Mutating a nanobody against a DUF952 domain-containing protein from Chloropicon

Target sequence: MYYHLVPQTEWRLCQEEGKPYYPKTYEADGFTHLSDNTDVLLSIGNHFYKTIPGRFLVLEVDPARLTSEVKLEPAAPVGEIKPHDTIDEKLFPHCYGPIDLASVVKELKVDRSDDDGAFLGLEKA

Starting nanobody, numbered sequentially rather than by an antibody scheme: QVQLQESGGGLVQAGGSLRLSCAASGSTVSSYAITWYRQAPGKQREWVATMPRGGSTKYASSVEGRFTLSRDNAKNTVYLQMNSLKPEDTAVYYCNLYKSGEEYWGQGTQVTVSS

Predicted starting complex, target first:
Amino acid sequence: MYYHLVPQTEWRLCQEEGKPYYPKTYEADGFTHLSDNTDVLLSIGNHFYKTIPGRFLVLEVDPARLTSEVKLEPAAPVGEIKPHDTIDEKLFPHCYGPIDLASVVKELKVDRSDDDGAFLGLEKA
Amino acid sequence: QVQLQESGGGLVQAGGSLRLSCAASGSTVSSYAITWYRQAPGKQREWVATMPRGGSTKYASSVEGRFTLSRDNAKNTVYLQMNSLKPEDTAVYYCNLYKSGEEYWGQGTQVTVSS
């Protein structure tokens, strides 16, 4: 399974309109950033989205249900945080298209600080 | 209003080459990622290649090493150079741009590779 951090309002709008989800970075990148785990998503939230108000979700994405190819590639210069790890180069799943509605098998709620918007944890499903 | 127009398709023998063009109006191609897709009859649309605004060009596994993207900013056009063409490359090729919540697609150009 892959994972993606989204603003809840943007995801709900896609669901209401029956449209796939394009993240804000898609215009420049031409792909959707995915993660192979949830642990890094709090760091991504705190690094890129801490000042963005509102609720966030982590989407659990089944890659077999995506209509676009996913490639495992080195970290993009923008939009990805290389985790502290071994000397080996970490590869990241990049979906060369939007997230299809049918590819999302679970939604996880993100717990945020009321004080500064810090991404604190994920609520279990 | 963003408009994309593909051209350069045609009939070519296996092993041959074609260069497709994606000319844009109403938007600057260098400010956005430009993507090529293809669709063969009875198949789902398949990602081919992406030119990110600021990054290295990316290619589907099925075309890597054979296809090359380039951009001419003065002509506001992205090119897909297709070499070593195979019958399985036969499809309608589309370019695509995503801007401000909207997808923009060209009309498509037919590529037919005969054996």
């Amino acid at each position: 399974m892959y994972y993606h951090l989204v603003p809840q309002t943007e995801w709900r709008l896609c669901q209401e309109e029956g449209k796939p989800y394009y993240p804000k970075t898609y215009e420049a990148d031409g792909f959707t950033h995915l993660s192979d785990n949830t642990d890094v998503l709090l760091s991504i939230g705190n690094h890129f989205y801490k000042t963005i108000p509102g609720r966030f979700l982590v989407l659990e994405v089944d890659p077999a249900r995506l209509t676009s190819e996913v490639k495992l590639e080195p970290a993009a210069p923008v939009g990805e945080i290389k985790p502290h790890d071994t000397i080996d180069e970490k590869l990241f799943p990049h979906c060369y298209g939007p997230i299809d509605l049918a590819s999302v098998v679970k939604e996880l709620k993100v717990d945020r600080s009321d004080d500064d918007g810090a991404f604190l944890g994920l609520e279990k499903a | 209003q963003v408009q994309l127009q593909e051209s350069g398709g045609g009939l070519v023998q296996a092993g041959g080459s074609l260069r497709l063009s994606c000319a844009a109006s109403g938007s600057t191609v260098s400010s956005y990622a430009i993507t090529w897709y293809r669709q063969a009859p009875g198949k789902q649309r398949e990602w081919v290649a992406t030119m990110p605004r600021g990054g290295s060009t990316k290619y589907a596994s099925s075309v890597e090493g054979r296809f090359t993207l380039s951009r001419d900013n003065a002509k506001n056009t992205v090119y897909l150079q297709m070499n070593s063409l195979k019958p399985e490359d036969t499809a309608v090729y589309y370019c695509n741009l995503y801007k401000s919540g909207e997808e923009y697609w060209g009309q498509g150009t037919q590529v037919t590779v005969s054996s």

Every structure and effect described here comes from computational prediction, not measurement.

Which direction does binding move with the nanobody mutations K58→R, Y59→N and S100→K together? Prediction: Sharply downward. Originally, K58 in CDR2 forms a salt bridge with target E73, while Y59 and CDR3's S100 hydrogen-bond through their backbones to target K71 and E27. The mutant has no reliable pose, and no single mutation can be blamed.

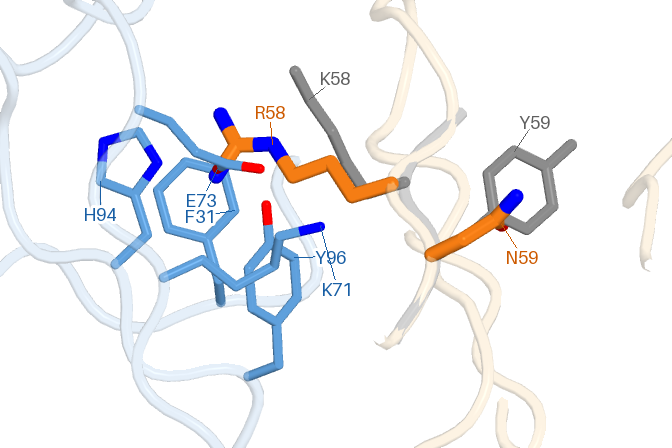
K58→R and Y59→N overlaid on the earlier pose near target K71, E73 and Y96, with old side chains gray, new ones orange and target residues blue. In every panel, a dashed line is a polar contact in that particular model; the text goes by what most predictions agree on, which may be fewer bonds.

Is complex formation with the target favoured or disfavoured by A33→N? Prediction: Strongly disfavoured. In CDR1, A33 makes a backbone-to-backbone hydrogen bond with target E27 and rests against target D29. With asparagine, the model finds no dependable placement, suggesting little room where the backbones meet.

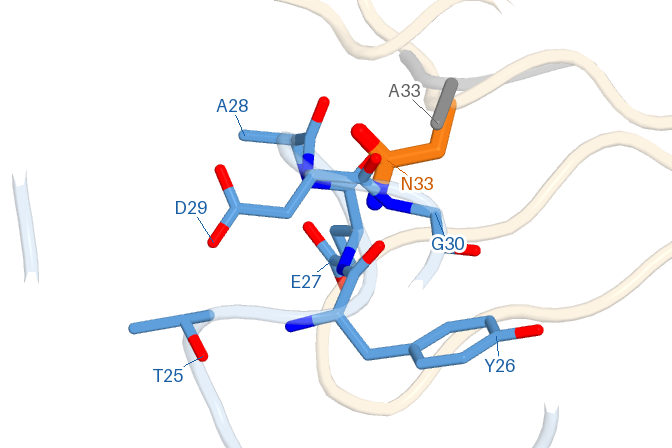
A33→N overlaid on the earlier pose beside target E27, A28 and D29.

Classify the Y98→V mutant as affinity-enhancing, affinity-reducing or neutral. Prediction: Affinity-enhancing. In CDR3, Y98 lies against target Y22, Y26 and E27. Valine keeps the tyrosine contacts and gives up E27, while the nanobody's framework Y37 gains a hydrogen bond to target Y26. A compact hydrophobic group may let the surfaces settle together better. This mutant becomes the running best.

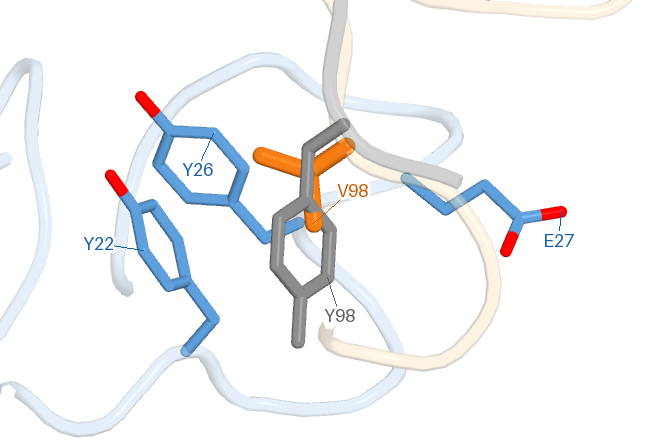
Y98→V with target Y22, Y26 and E27.

T28→K, P52→F and V98→L: keep or toss, binding-wise? Prediction: Toss; binding worsens greatly. Beforehand, CDR1's T28 has no steady contact, CDR2's P52 grazes target A28 and D29, and V98 sits against target Y22 and Y26. All the replacements are larger, so crowding is plausible, but the mutant has no trustworthy pose to check.

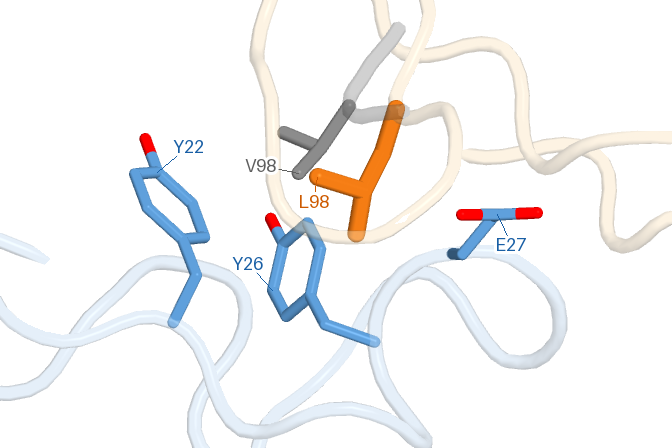
V98→L overlaid on the earlier pose near target Y22, Y26 and E27.

Does G101→A make this nanobody a better binder? Prediction: No, a worse one. Either residue only brushes target Y22 from CDR3. Elsewhere, nanobody Y32 and Y37 lose their contacts with target E27 and Y26, and E27's backbone hydrogen bond passes from nanobody A33 to R53. Glycine may permit a loop shape that keeps the interface aligned.

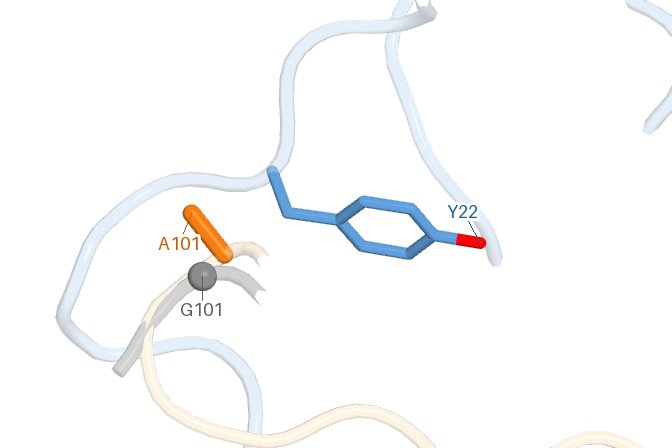
G101→A beside target Y22.

Is this binder improved by K58→R alone? Prediction: It appears so. Arginine retains lysine's salt bridge with target E73 and its packing against target Y96, and adds a hydrogen bond to target H94, probably helped by its broader charged tip. Nanobody Y37 also switches its hydrogen bond from target Y26 to the backbone of Y96. R58 joins V98 in the running best.

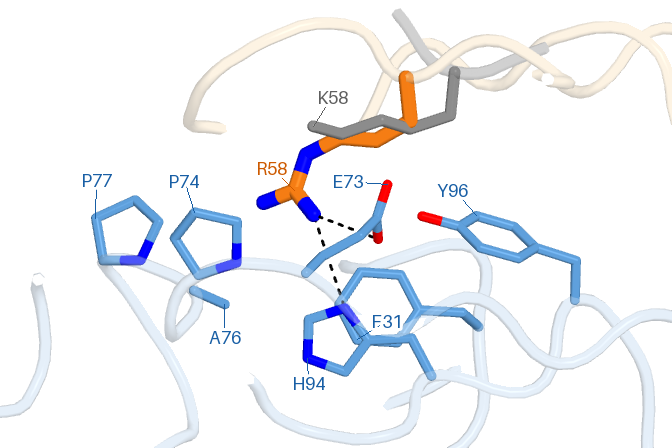
K58→R with target E73, H94 and Y96.

Which direction does binding move with E102→L? Prediction: Downward. In CDR3, E102 forms a salt bridge with target K19. Leucine has no charge to offer and makes no lasting contact, so the lost pairing is the likely cost.

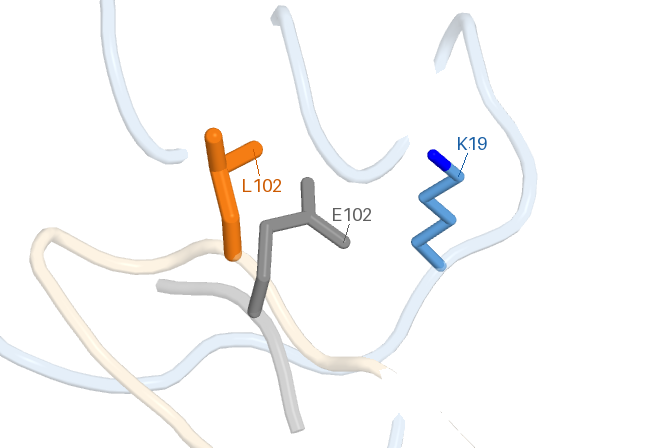
E102→L near target K19.

Is complex formation favoured or disfavoured by K99→H? Prediction: Strongly disfavoured. In CDR3, K99 hardly meets target E27, whereas histidine hydrogen-bonds to it. However, nanobody Y32 loses E27, A33 loses target D29, and E27's backbone bond again moves from A33 to R53. The new bond seems to come at the expense of CDR1's seating.

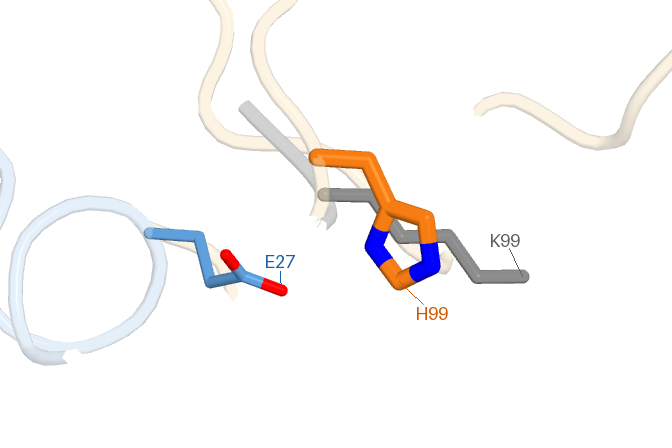
K99→H beside target E27.

How would you classify the mutant combining T35→S, K99→H and E103→P? Prediction: Affinity-enhancing. Position 35 in CDR1 still just grazes target G30, and H99 now only skims target E27, leaving CDR1's bond intact. In CDR3, proline gives up E103's hydrogen bond to target Y22 but still presses against it. Nanobody R53 gains a salt bridge with target E80, although E102 approaches the like-charged target E17.

Proline may stiffen the loop helpfully, but the credit belongs to the combination, and histidine's effect evidently depends on its surroundings. All three mutations enter the running best.

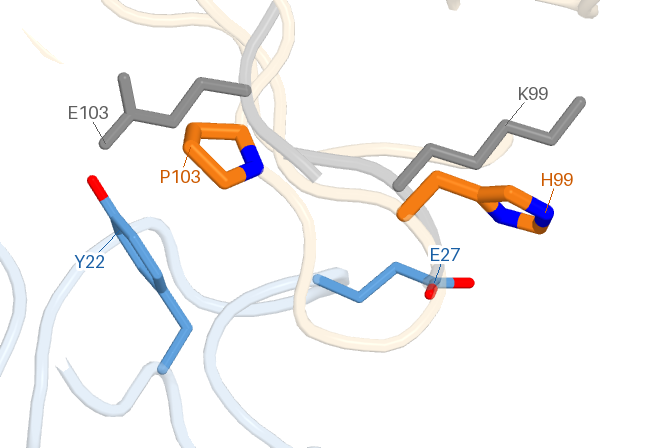
E103→P and K99→H with target Y22 and E27.

P103→D: keep or toss? Prediction: Toss; binding falls steeply. Aspartate keeps contact with target Y22 and restores a hydrogen bond to it. Yet nanobody Y32 and A33 lose their hold on target E27 and D29 respectively, and R53 takes over A33's backbone bond to E27. This resembles K99→H alone, hinting that proline helps the loop accommodate H99.

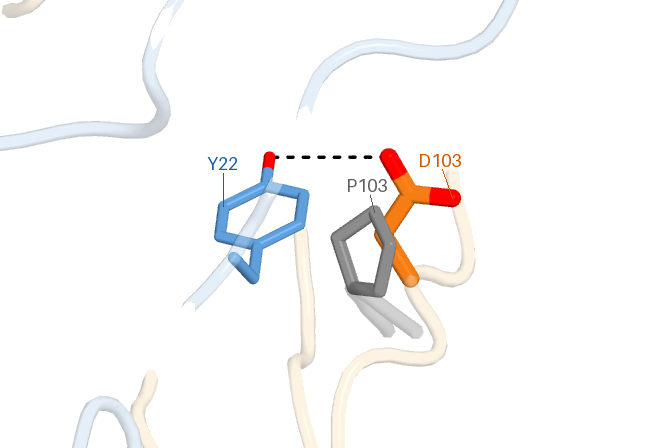
P103→D beside target Y22.

Does A33→V make this a better binder? Prediction: No, a much worse one. Alanine bonds to the backbone of target E27 and nestles against A28 and D29. Valine loses those interactions and leans on target Y26 and E27 instead, while nanobody Y32 and T50 lose contact with target E27 and Y96. Like asparagine, it appears too large.

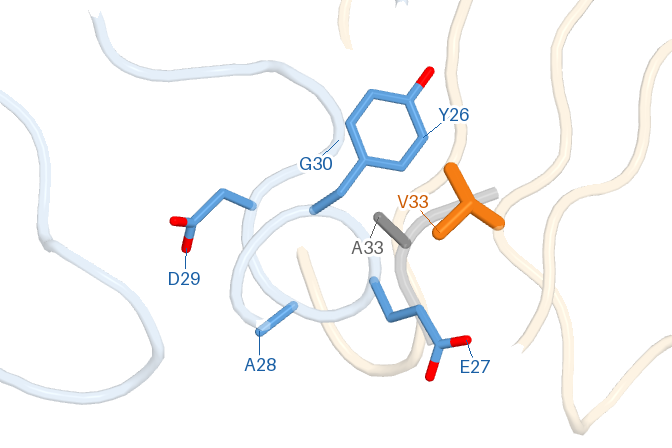
A33→V with target Y26, E27, A28 and D29.

Is the binder improved by A33→V, S35→N and S100→L together? Prediction: It appears not; binding worsens severely. A33 and S100 both hold target E27 through their backbones, and S35 lightly touches target G30. No convincing pose emerges for the mutant. Valine is damaging by itself, so little can be learned about the other mutations.

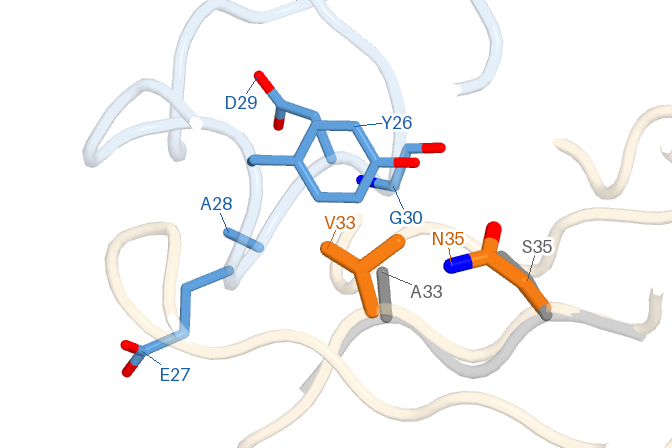
A33→V and S35→N overlaid on the earlier pose near target E27, D29 and G30.

Which way does binding move with Y59→W? Prediction: Nowhere; it stays about flat. Both residues hydrogen-bond to target K71 through the backbone, which probably explains why the ring is exchangeable. Nanobody R58's bond to target H94, absent in the running best, reappears without clear benefit. Y59 stays.

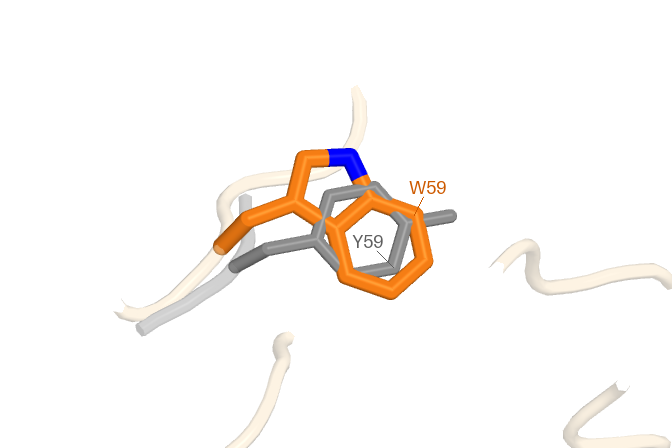
Y59→W, with no target residue close enough to be drawn.

Is complex formation favoured or disfavoured by T50→M, R58→Y and V98→S? Prediction: Strongly disfavoured. In CDR2, T50 lies against target G30 and Y96, and R58 pairs with target E73. V98 contacts target Y22 and Y26. The mutant cannot be placed with confidence. Losing both a positive charge and a hydrophobic contact could explain this, though neither is tested separately.

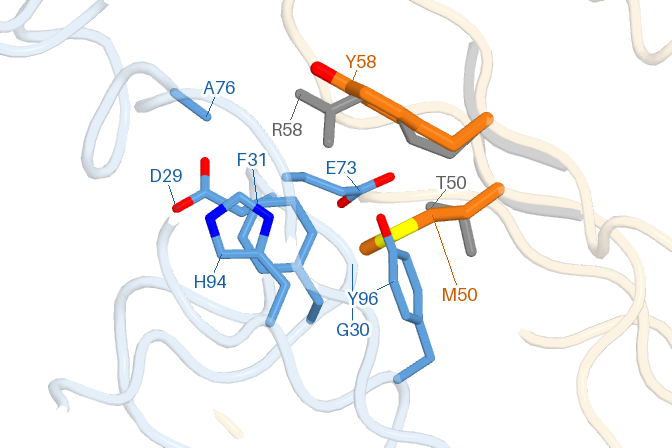
R58→Y and T50→M overlaid on the earlier pose near target G30, E73 and Y96.

Is the P103→F mutant affinity-enhancing, affinity-reducing or neutral? Prediction: Strongly affinity-reducing. Phenylalanine contacts target Y22 just as proline does, and nanobody E102 even leaves the like-charged target E17. The contacts do not explain the drop, though proline's backbone restraint may be missed.

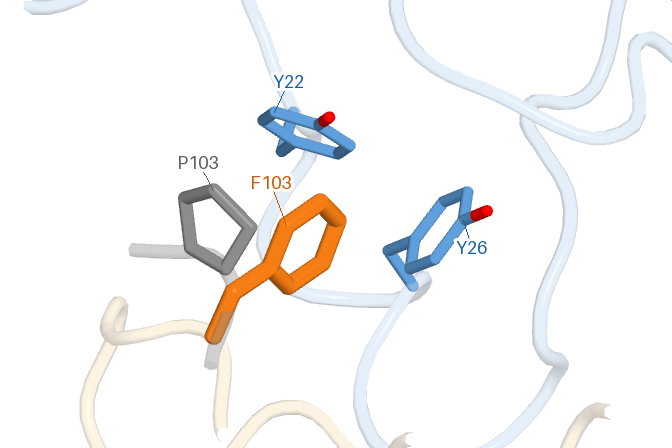
P103→F with target Y22 and Y26.

G101→W: keep or toss? Prediction: Toss; binding is far weaker. Glycine scarcely reaches target Y22, and tryptophan leaves the complex without a credible pose. Since even alanine is a setback, this position probably needs glycine's flexibility or small size.

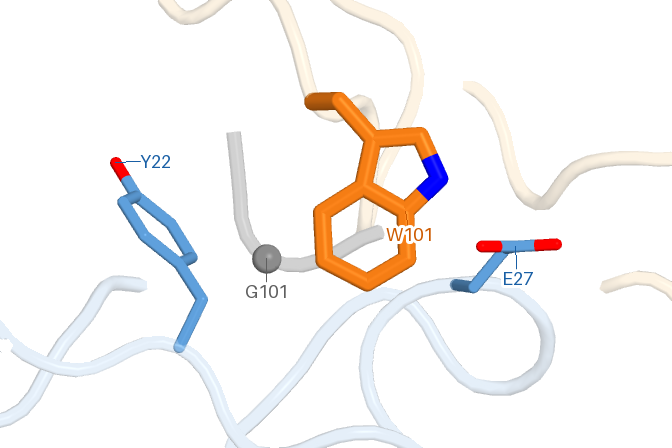
G101→W overlaid on the earlier pose near target Y22 and E27.

Do A33→F, T50→N and G101→F make a better binder? Prediction: No, a far worse one. The original residues meet target E27 to D29, G30 and Y96, and (faintly) Y22, respectively. The mutant's placement is too uncertain to read contacts from. Large rings at 33 and 101 are likely culprits given the single mutants, but their shares are unknown.

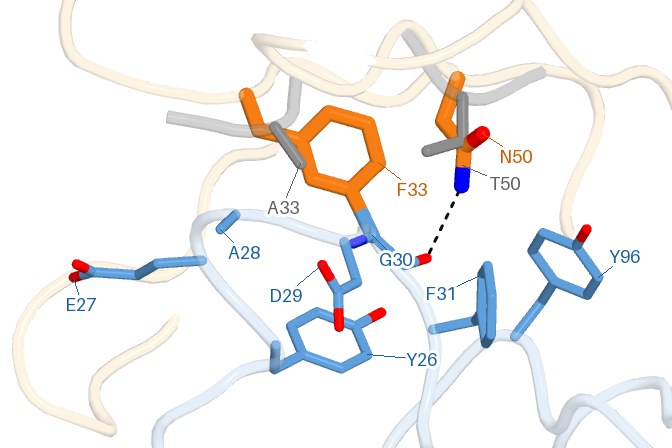
A33→F and T50→N with target E27, D29, G30 and Y96.

Is the binder improved by P103→L? Prediction: It appears not; binding worsens greatly. Leucine still touches target Y22, but the salt bridges from nanobody R53 to target E80 and from E102 to target K19 disappear, as does E102's closeness to target E17. Acidic, aromatic and aliphatic replacements all fare badly, which points to proline's shape mattering more than contact alone.

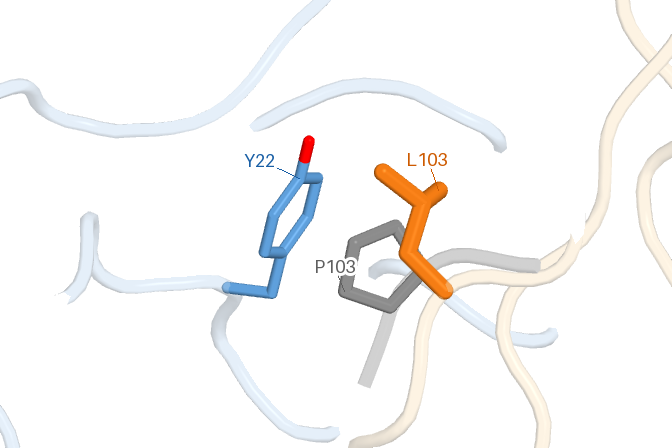
P103→L beside target Y22.

Which direction does binding move with T50→M alone? Prediction: Essentially nowhere. Threonine contacts target G30 and Y96, while methionine keeps G30 and trades Y96 for D29 and F31. Nanobody P52 loses target D29, and R53 loses its salt bridge with target E80. Gains and losses seem to cancel, so T50 stays.

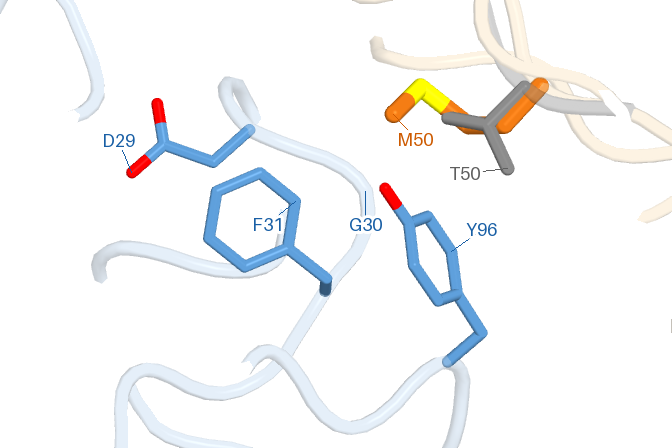
T50→M with target D29, G30, F31 and Y96.

The overall best design carries T35→S, K58→R, Y98→V, K99→H and E103→P. It has a confidently modelled interface and is predicted to bind far better than the starting nanobody.

Final sequence: QVQLQESGGGLVQAGGSLRLSCAASGSTVSSYAISWYRQAPGKQREWVATMPRGGSTRYASSVEGRFTLSRDNAKNTVYLQMNSLKPEDTAVYYCNLVHSGEPYWGQGTQVTVSS

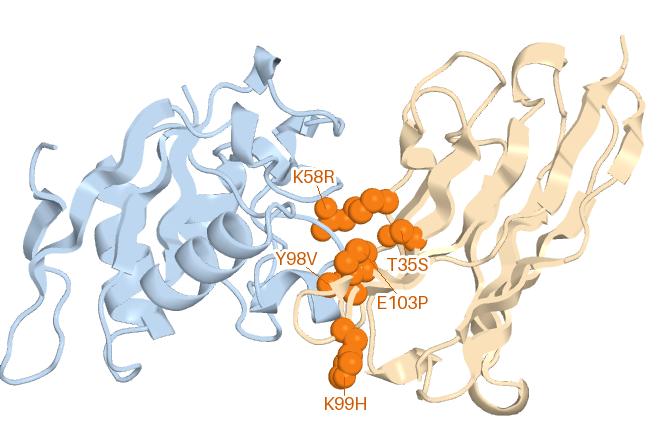
The final complex, with the target pale blue, the nanobody pale orange and side chains that differ from the start as orange spheres.

For this target, the predictions favour a close backbone fit along its E27 to D29 stretch, held by nanobody Y32, A33, P52, R53 and S100. Position 33 does best as a small alanine. Target Y22 and Y26 suit a compact valine at 98, with glycine at 101 and, alongside H99, proline at 103. Around target Y96, nanobody Y37, W47 and T50 supply further contact, and arginine at 58 pairs with target E73. Opposite charges also meet where nanobody E102 faces target K19 and R53 faces target E80.

Tryptophan at 59 and methionine at 50 are tolerated without predicted gain. The predictions argue against enlarging 33 or 101, replacing P103, making 102 hydrophobic, or introducing H99 alone. They also disfavour gaining a hydrogen bond at the cost of the backbone pairing between nanobody A33 and target E27.